User: Here is the target, a putative Se/S carrier protein-like domain-containing protein from Treponema: MKEYLITFHTHYDSLVCMRAVNKTDNAKTGELTAKLVPVPRSVSSSCGTALKLIFKEGLAFDKDYFSQFDYDAFYYLSEDGKYVEV

And here is the starting nanobody: EVQLVESGGGLVQAGGSLRLFCAASGFTVSKNFMAWLRQAPGKRREWVALIDDDGELLYADSVKDRFTISRDNAKNTVSLQMNSLKPEDTAIYFCARISLSSSGLWGQGTQVTVSS

Computed backbone of the complex, before any changes:
């Protein structure tokens, strides 16, 4: 499983993105899961909502798909449990 | 080719109403995730209203209870009814299709100006 985290400028941006991702074919088949989580403190000292994405192995990640949602930043969860900006 | 064209913008007094229209070509609005955004000078573009392919709605708190997004499947249009307009609603309004598989699509926008 590969895990990513997306931060946004507003709560509404995160809701729009989550609603769209959950309608994709990959989400409908369970190959991709997306849920809102509090922004981890290791990522930002500001409070807020982030979108956690979990991909099954072998599923291609296309960061460019997300450019339409005006996100703040993308992070990959490394094997040692740290979020690394991508 | 796919295209979105906004119309219905203009000058209106505070407290007034205006209805925006978005004509789609090259695809059907009823099977797509459609939205309105707006951008005031010097500000970030913001999501205003959304209607998904199941007809479920989402509104920004700043416009909730004043704005209504709807679609007309026969005319292949999306509209935004804006009531109780305030000067802070002054912006260029954009119609958008949110993609579920590729990049999104949006039009060139229509200006809405609300005078005090």
């Amino acid at each position: 499983m590969k895990e990513y985290l997306i931060t946004f400028h507003t709560h509404y941006d995160s809701l729009v993105c989550m609603r769209a991702v959950n309608k994709t074919d990959n989400a409908k088949t369970g190959e991709l899961t997306a849920k809102l989580v509090p922004v981890p403190r290791s990522v930002s000292s500001s409070c807020g909502t982030a979108l956690k994405l979990i991909f099954k192995e072998g599923l291609a990640f296309d960061k460019d798909y997300f450019s339409q949602f005006d996100y703040d930043a993308f992070y990959y969860l490394s094997e040692d449990g740290k979020y690394v900006e991508v | 080719e796919v295209q979105l064209v906004e119309s219905g913008g203009g000058l209106v007094q505070a407290g007034g109403s205006l209805r925006l229209f978005c004509a789609a070509s090259g695809f059907t609005v009823s099977k797509n995730f459609m939205a309105w955004l707006r951008q005031a000078p010097g500000k970030r573009r913001e999501w205003v209203a959304l209607i998904d392919d199941d007809g479920e709605l989402l509104y920004a708190d700043s416009v909730k209870d004043r704005f209504t997004i709807s679609r007309d499947n026969a005319k292949n249009t999306v509209s935004l009814q804006m009531n109780s307009l305030k000067p802070e609603d002054t912006a260029i309004y954009f119609c958008a299709r949110i993609s579920l598989s590729s990049s999104g699509l949006w039009g060139q926008g229509t200006q809405v100006t609300v005078s005090s």

Where do they meet?

Expert: On a mostly helical patch. Numbering runs sequentially along each chain. The binder's Asp52, Asp53 and Asp54 form salt bridges with the target's Lys23, and Asp52 also with Arg19. Binder Phe33, Trp47, Leu50, Leu58 and Leu100 cover the target helix from Asp13 to Lys23, while CDR3 meets target Tyr65, Gln68 and Phe69. The structures are models, so every effect on binding is a prediction, not a measurement.

User: With that design as the reference, what does Y59M/S99G do?

Expert: It is predicted to bind more tightly and becomes the reference. Position 59 in CDR2 still only grazes target Tyr12. In CDR3, Gly99 keeps serine's backbone hydrogen bonds to target Tyr65 and Gln68, while Ser102 loses its bond to Gln68. These contacts don't explain the gain.

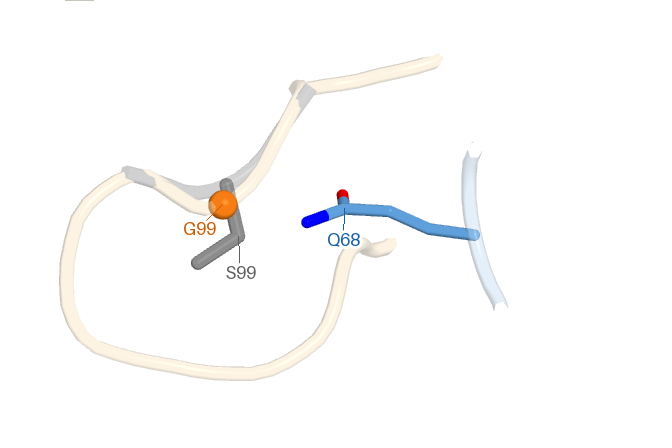
S99G beside target Gln68, with the old side chain gray, the new one orange and target residues blue. Dashes in these pictures mark polar contacts in a single prediction; a bond that most other predictions lack is treated as absent in the text.

User: And D52G/L57F?

Expert: This candidate is expected to be a much weaker binder, with no reliable placement. Leu57 hardly reaches the target, but glycine removes the carboxylate pairing with target Arg19 and Lys23, a plausible cost.

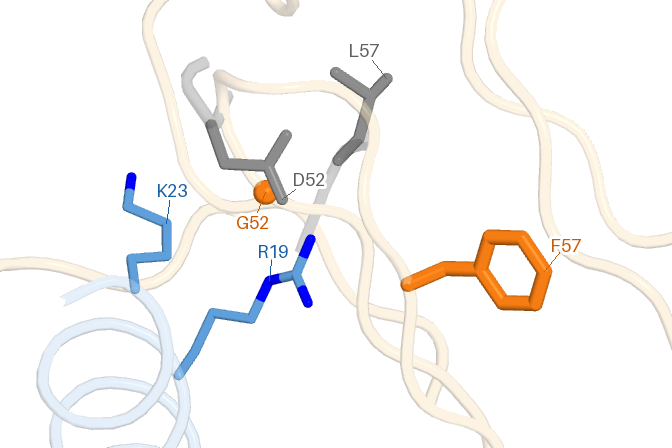
D52G/L57F with target Arg19 and Lys23.

User: What about M59T/G99Q?

Expert: The pair is predicted to destabilize the complex greatly. Thr59 remains peripheral. Gln99 keeps the backbone bond to target Gln68 but loses Tyr65, even as binder Ser102 regains its bond. A side chain may shift the loop.

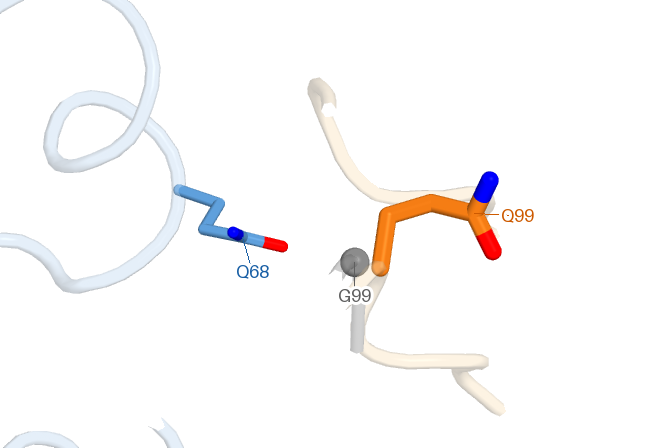
G99Q near target Gln68.

User: M59W/G99I?

Expert: It is predicted to bind far more weakly, and its position is uncertain. Both substitutions add bulk, and branched isoleucine might disturb the backbone bonds Gly99 makes.

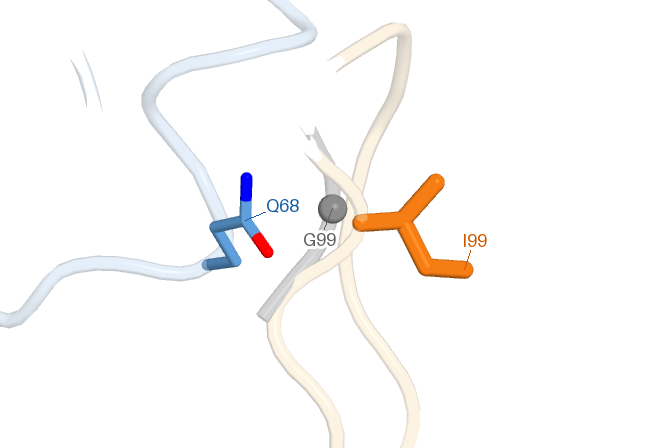
G99I near target Gln68.

User: How does G99E/L100F fare?

Expert: A much weaker binder is expected, without a dependable model. Leu100 rests against target Ala20 and Lys23; enlarging it and its neighbor may crowd CDR3.

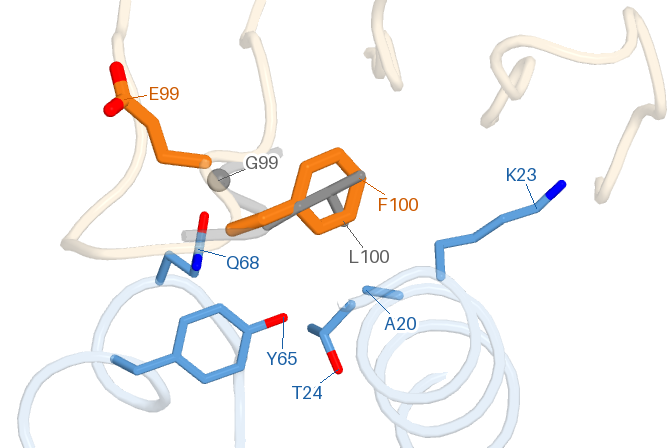
G99E/L100F with target Ala20, Lys23, Tyr65 and Gln68.

User: And M59Y/G99S/S103P?

Expert: These are predicted to destabilize the complex severely, leaving its arrangement unclear. This is the starting design plus Pro103, so proline may distort CDR3 where serine only brushes target Gln68.

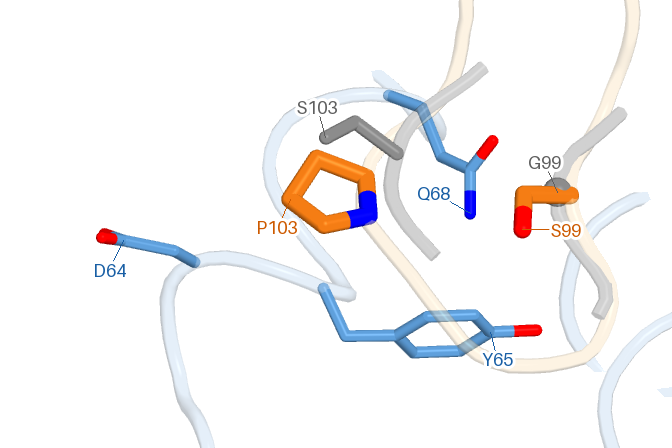
G99S/S103P with target Asp64, Tyr65 and Gln68.

User: What happens with D54E/L100I?

Expert: The candidate is predicted to bind much more weakly and finds no convincing fit. Both original residues contact target Lys23, so the longer acid or the shifted branch could be responsible.

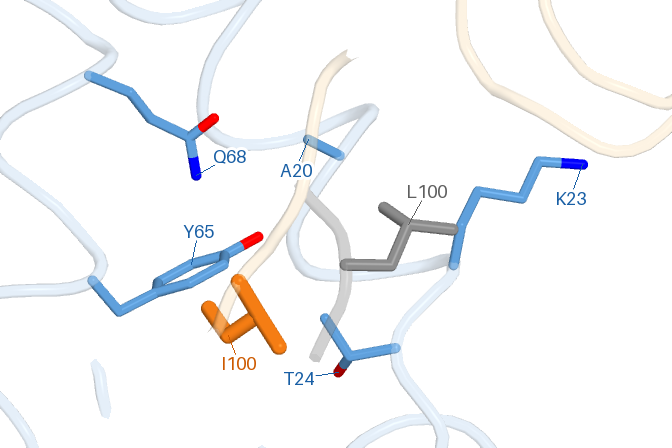
L100I, overlaid on the earlier design's pose, with target Ala20, Lys23 and Thr24.

User: L57I/G104P?

Expert: This pair is predicted to stabilize the complex and joins the reference. Ile57, like leucine, skims target Arg19. Pro104 trades glycine's backbone bond to target Gln68 for packing against it, and binder Ala60 gains a backbone bond to target Tyr12. Proline may also stiffen CDR3 usefully.

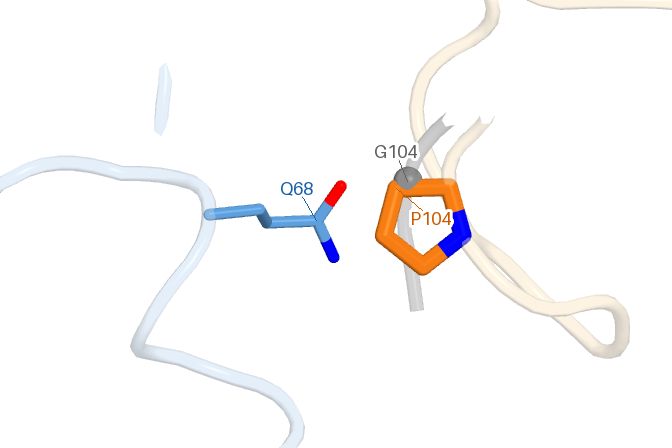
G104P beside target Gln68.

User: What about L50R/L58V/G99I?

Expert: It is expected to be a far weaker binder, with no trustworthy orientation. Arginine brings charge to the nonpolar contact with target Val16, valine shortens the side chain covering Tyr12, Leu15 and Val16, and Gly99 is replaced. Any could hurt.

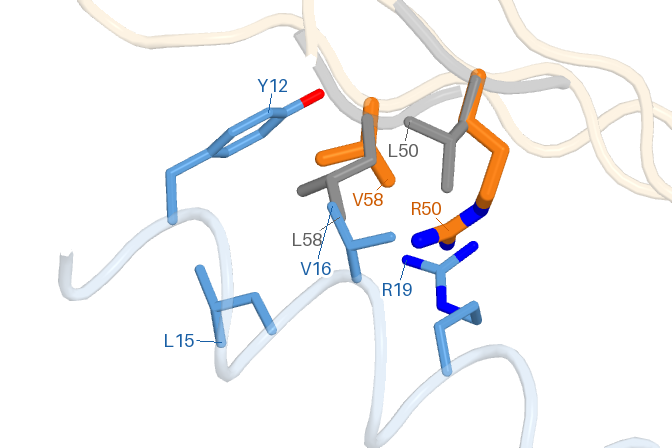
L50R/L58V, overlaid on the earlier design's pose, with target Tyr12, Leu15, Val16 and Arg19.

User: And F33L/L50I/L100V?

Expert: The candidate is predicted to bind much more tightly, and all three substitutions enter the reference. Leu33 in CDR1 keeps target Arg19 and Ala20 but leaves Lys23. Ile50 adds Arg19 to its Val16 contact, and Val100 exchanges Ala20 for Thr24 while keeping Lys23. Binder Leu58 loses Val16, and binder Val48 and Ala60 lose backbone bonds to target Tyr12. Smaller side chains may seat the helix better, though no substitution is isolated.

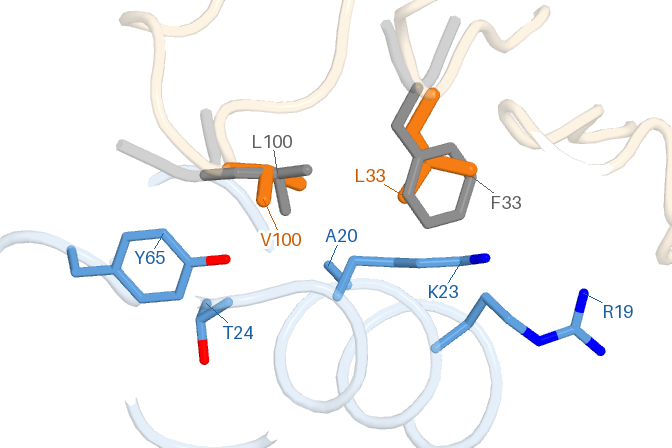
F33L/L100V with target Arg19, Ala20, Lys23 and Thr24.

User: What does G99S/V100F do?

Expert: It is predicted to destabilize the complex markedly, despite a new salt bridge from binder Arg44 to target Asp70. Phe100 retains valine's partners, but Ser99 lacks the bond to target Tyr65, suggesting a displaced loop.

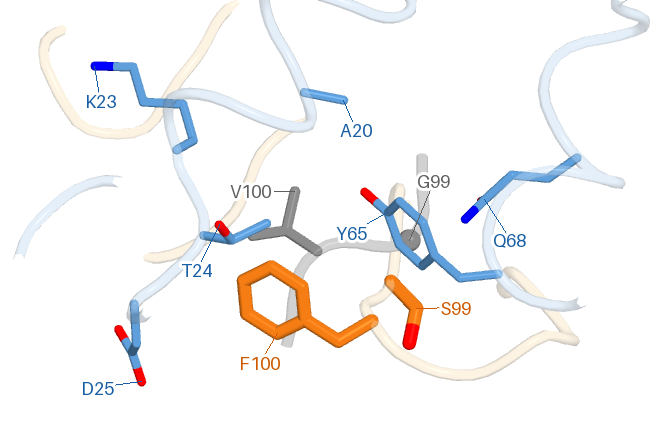
G99S/V100F with target Lys23, Thr24, Tyr65 and Gln68.

User: I50T/D52E/L58F?

Expert: Expect a much weaker binder, whose placement is unresolved. Threonine puts a polar group by target Val16, glutamate lengthens the acid facing Arg19 and Lys23, and phenylalanine adds bulk by Tyr12 and Leu15. Their effects can't be separated here.

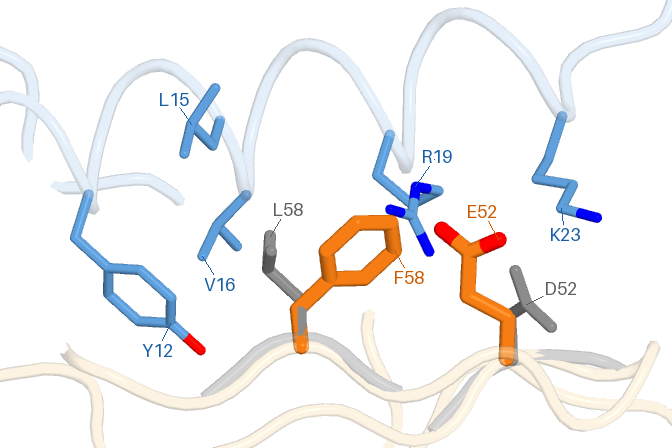
D52E/L58F, overlaid on the earlier design's pose, with target Tyr12, Leu15, Arg19 and Lys23.

User: How about M59Y/V100L?

Expert: This candidate is predicted to bind far more weakly. Tyr59 stays marginal, while Leu100 shifts from target Thr24 back to Ala20. Binder Trp47 loses target Phe69, although the Arg44 bridge to Asp70 appears. The longer leucine may nudge the binder out of position.

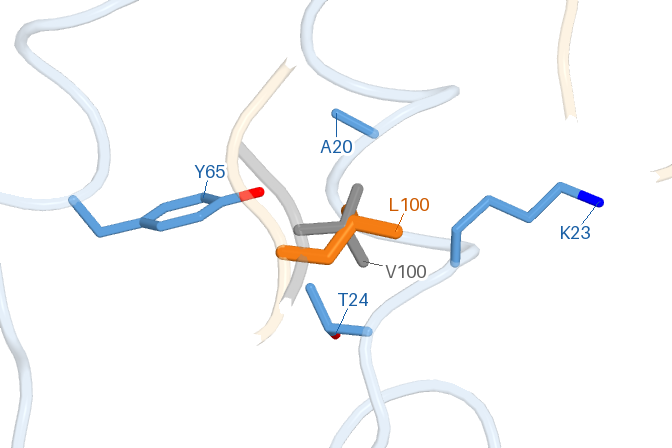
V100L with target Ala20, Lys23, Thr24 and Tyr65.

User: And M59W/G99V?

Expert: Strong destabilization is predicted, and the modeled arrangement is unreliable. Tryptophan enlarges a residue that scarcely meets target Tyr12, while valine may restrict the backbone that bonds to Tyr65 and Gln68.

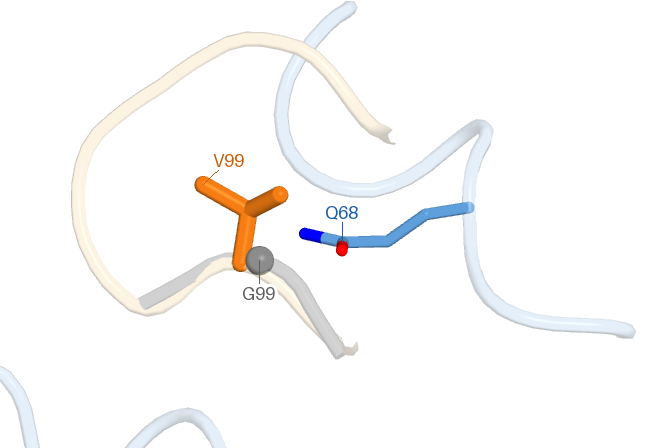
G99V near target Gln68.

User: L33M/I50L?

Expert: It is predicted to bind about as tightly, so the reference stays. Met33 adds target Lys23, Leu50 keeps Val16 but loses Arg19, and binder Val100 gains Ala20. Both positions seem to tolerate similar nonpolar side chains.

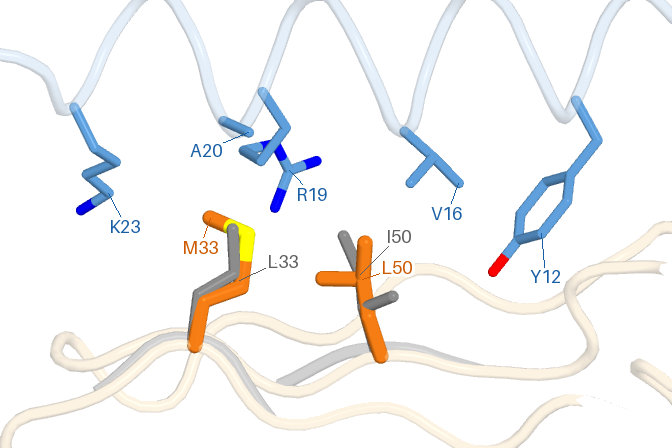
L33M/I50L with target Val16, Arg19, Ala20 and Lys23.

User: What about G99N/P104G?

Expert: A far weaker binder is expected. Asn99 bonds to target Gln68 but no longer Tyr65, and Gly104 gives up most of proline's contact with Gln68. Both probably loosen CDR3's hold.

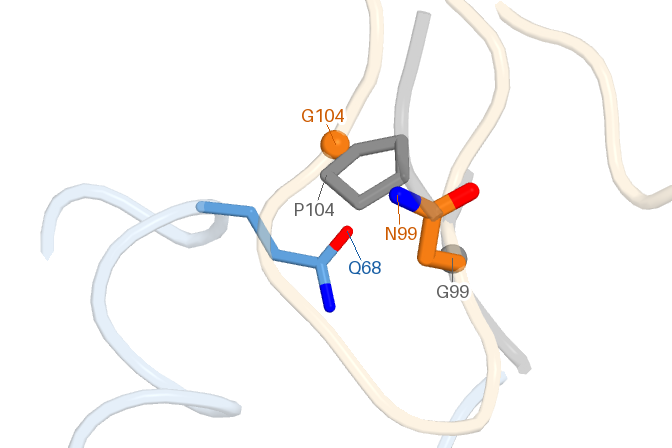
G99N/P104G beside target Gln68.

User: And E56I/L58R/G99D?

Expert: The set is predicted to destabilize the complex heavily, with no clear docking. Isoleucine removes an acid just within reach of target Arg19, arginine puts charge against Tyr12 and Leu15, and aspartate replaces Gly99. Each is a possible cause.

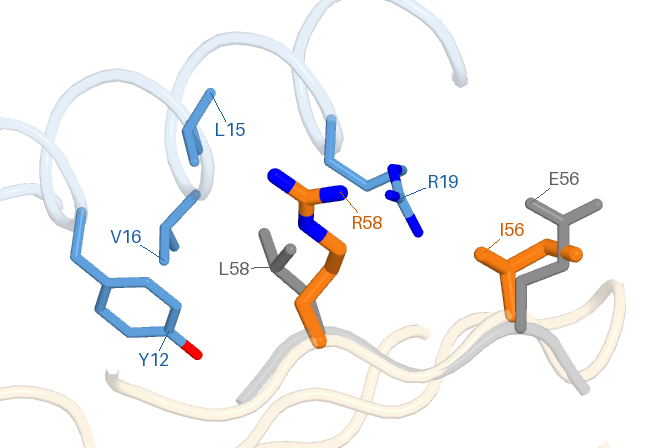
E56I/L58R, overlaid on the earlier design's pose, with target Tyr12, Leu15 and Arg19.

User: I98P/G99E?

Expert: It is predicted to bind much more weakly, in an uncertain orientation. Proline replaces the isoleucine lying against target Phe69 and may bend the adjoining backbone, which also loses glycine's freedom.

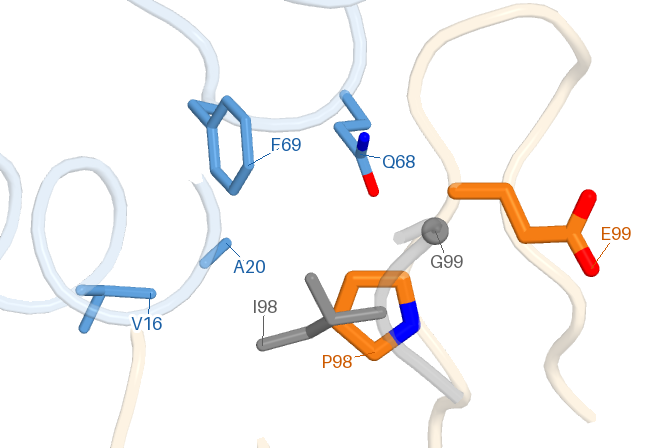
I98P/G99E, overlaid on the earlier design's pose, with target Gln68 and Phe69.

User: What does I50L/D52E do?

Expert: Predicted binding is essentially unchanged, and the reference stands. Glu52 preserves the salt bridges to target Arg19 and Lys23. Leu50 loses Val16, keeps Arg19 and gains a backbone bond to Tyr12, while binder Leu33 reaches Lys23. Glutamate therefore seems tolerated, pointing to the other substitutions in I50T/D52E/L58F.

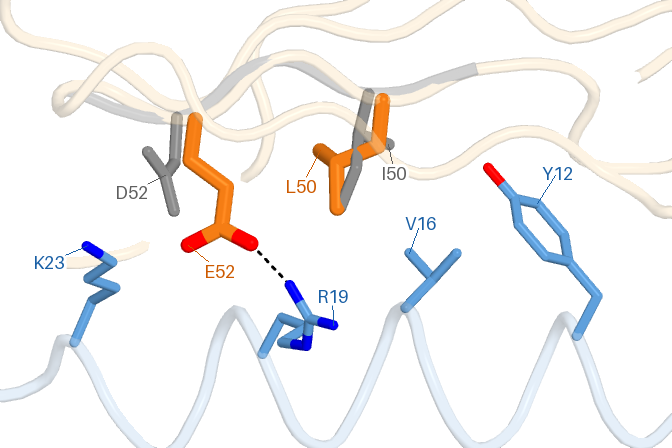
I50L/D52E with target Tyr12, Val16, Arg19 and Lys23.

User: Which design comes out best overall?

Expert: The one carrying F33L/L50I/L57I/Y59M/S99G/L100V/G104P, which has a confidently modeled interface and is predicted to bind much more tightly than the start.

Its sequence is: EVQLVESGGGLVQAGGSLRLFCAASGFTVSKNLMAWLRQAPGKRREWVAIIDDDGEILMADSVKDRFTISRDNAKNTVSLQMNSLKPEDTAIYFCARIGVSSSPLWGQGTQVTVSS

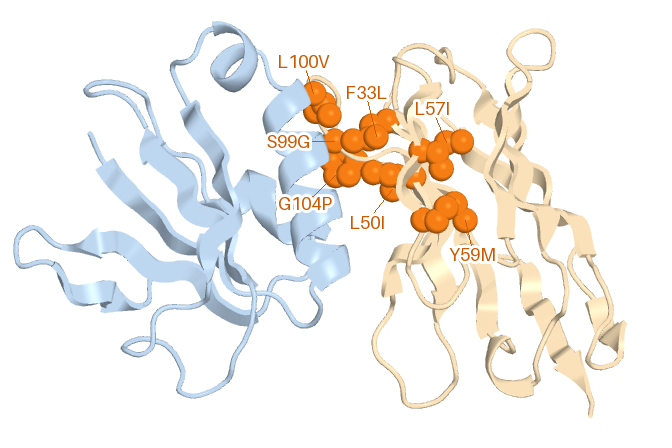
The final complex, with the target pale blue, the binder pale orange and side chains that differ from the start as orange spheres.

User: So what does this target want from a binder?

Expert: The predictions favor acids at binder positions 52 to 54, facing target Lys23 and Arg19, with aspartate or glutamate at 52. Along that helix they favor moderate nonpolar side chains: leucine or methionine at 33, isoleucine or leucine at 50, leucine at 58 and compact valine at 100. Binder Trp47 and Ile98 cover target Phe69, Gly99 bonds through its backbone to Tyr65 and Gln68, and Pro104 rests on Gln68.

They disfavor side chains at 99, larger residues at 100, charged or polar groups at 50 and 58, loss of the acid at 52, and proline at 98 or 103. Candidates replacing Met59 also fare poorly, though its slight contact doesn't explain why. Since the substitutions come in groups, these preferences for individual positions remain inferences.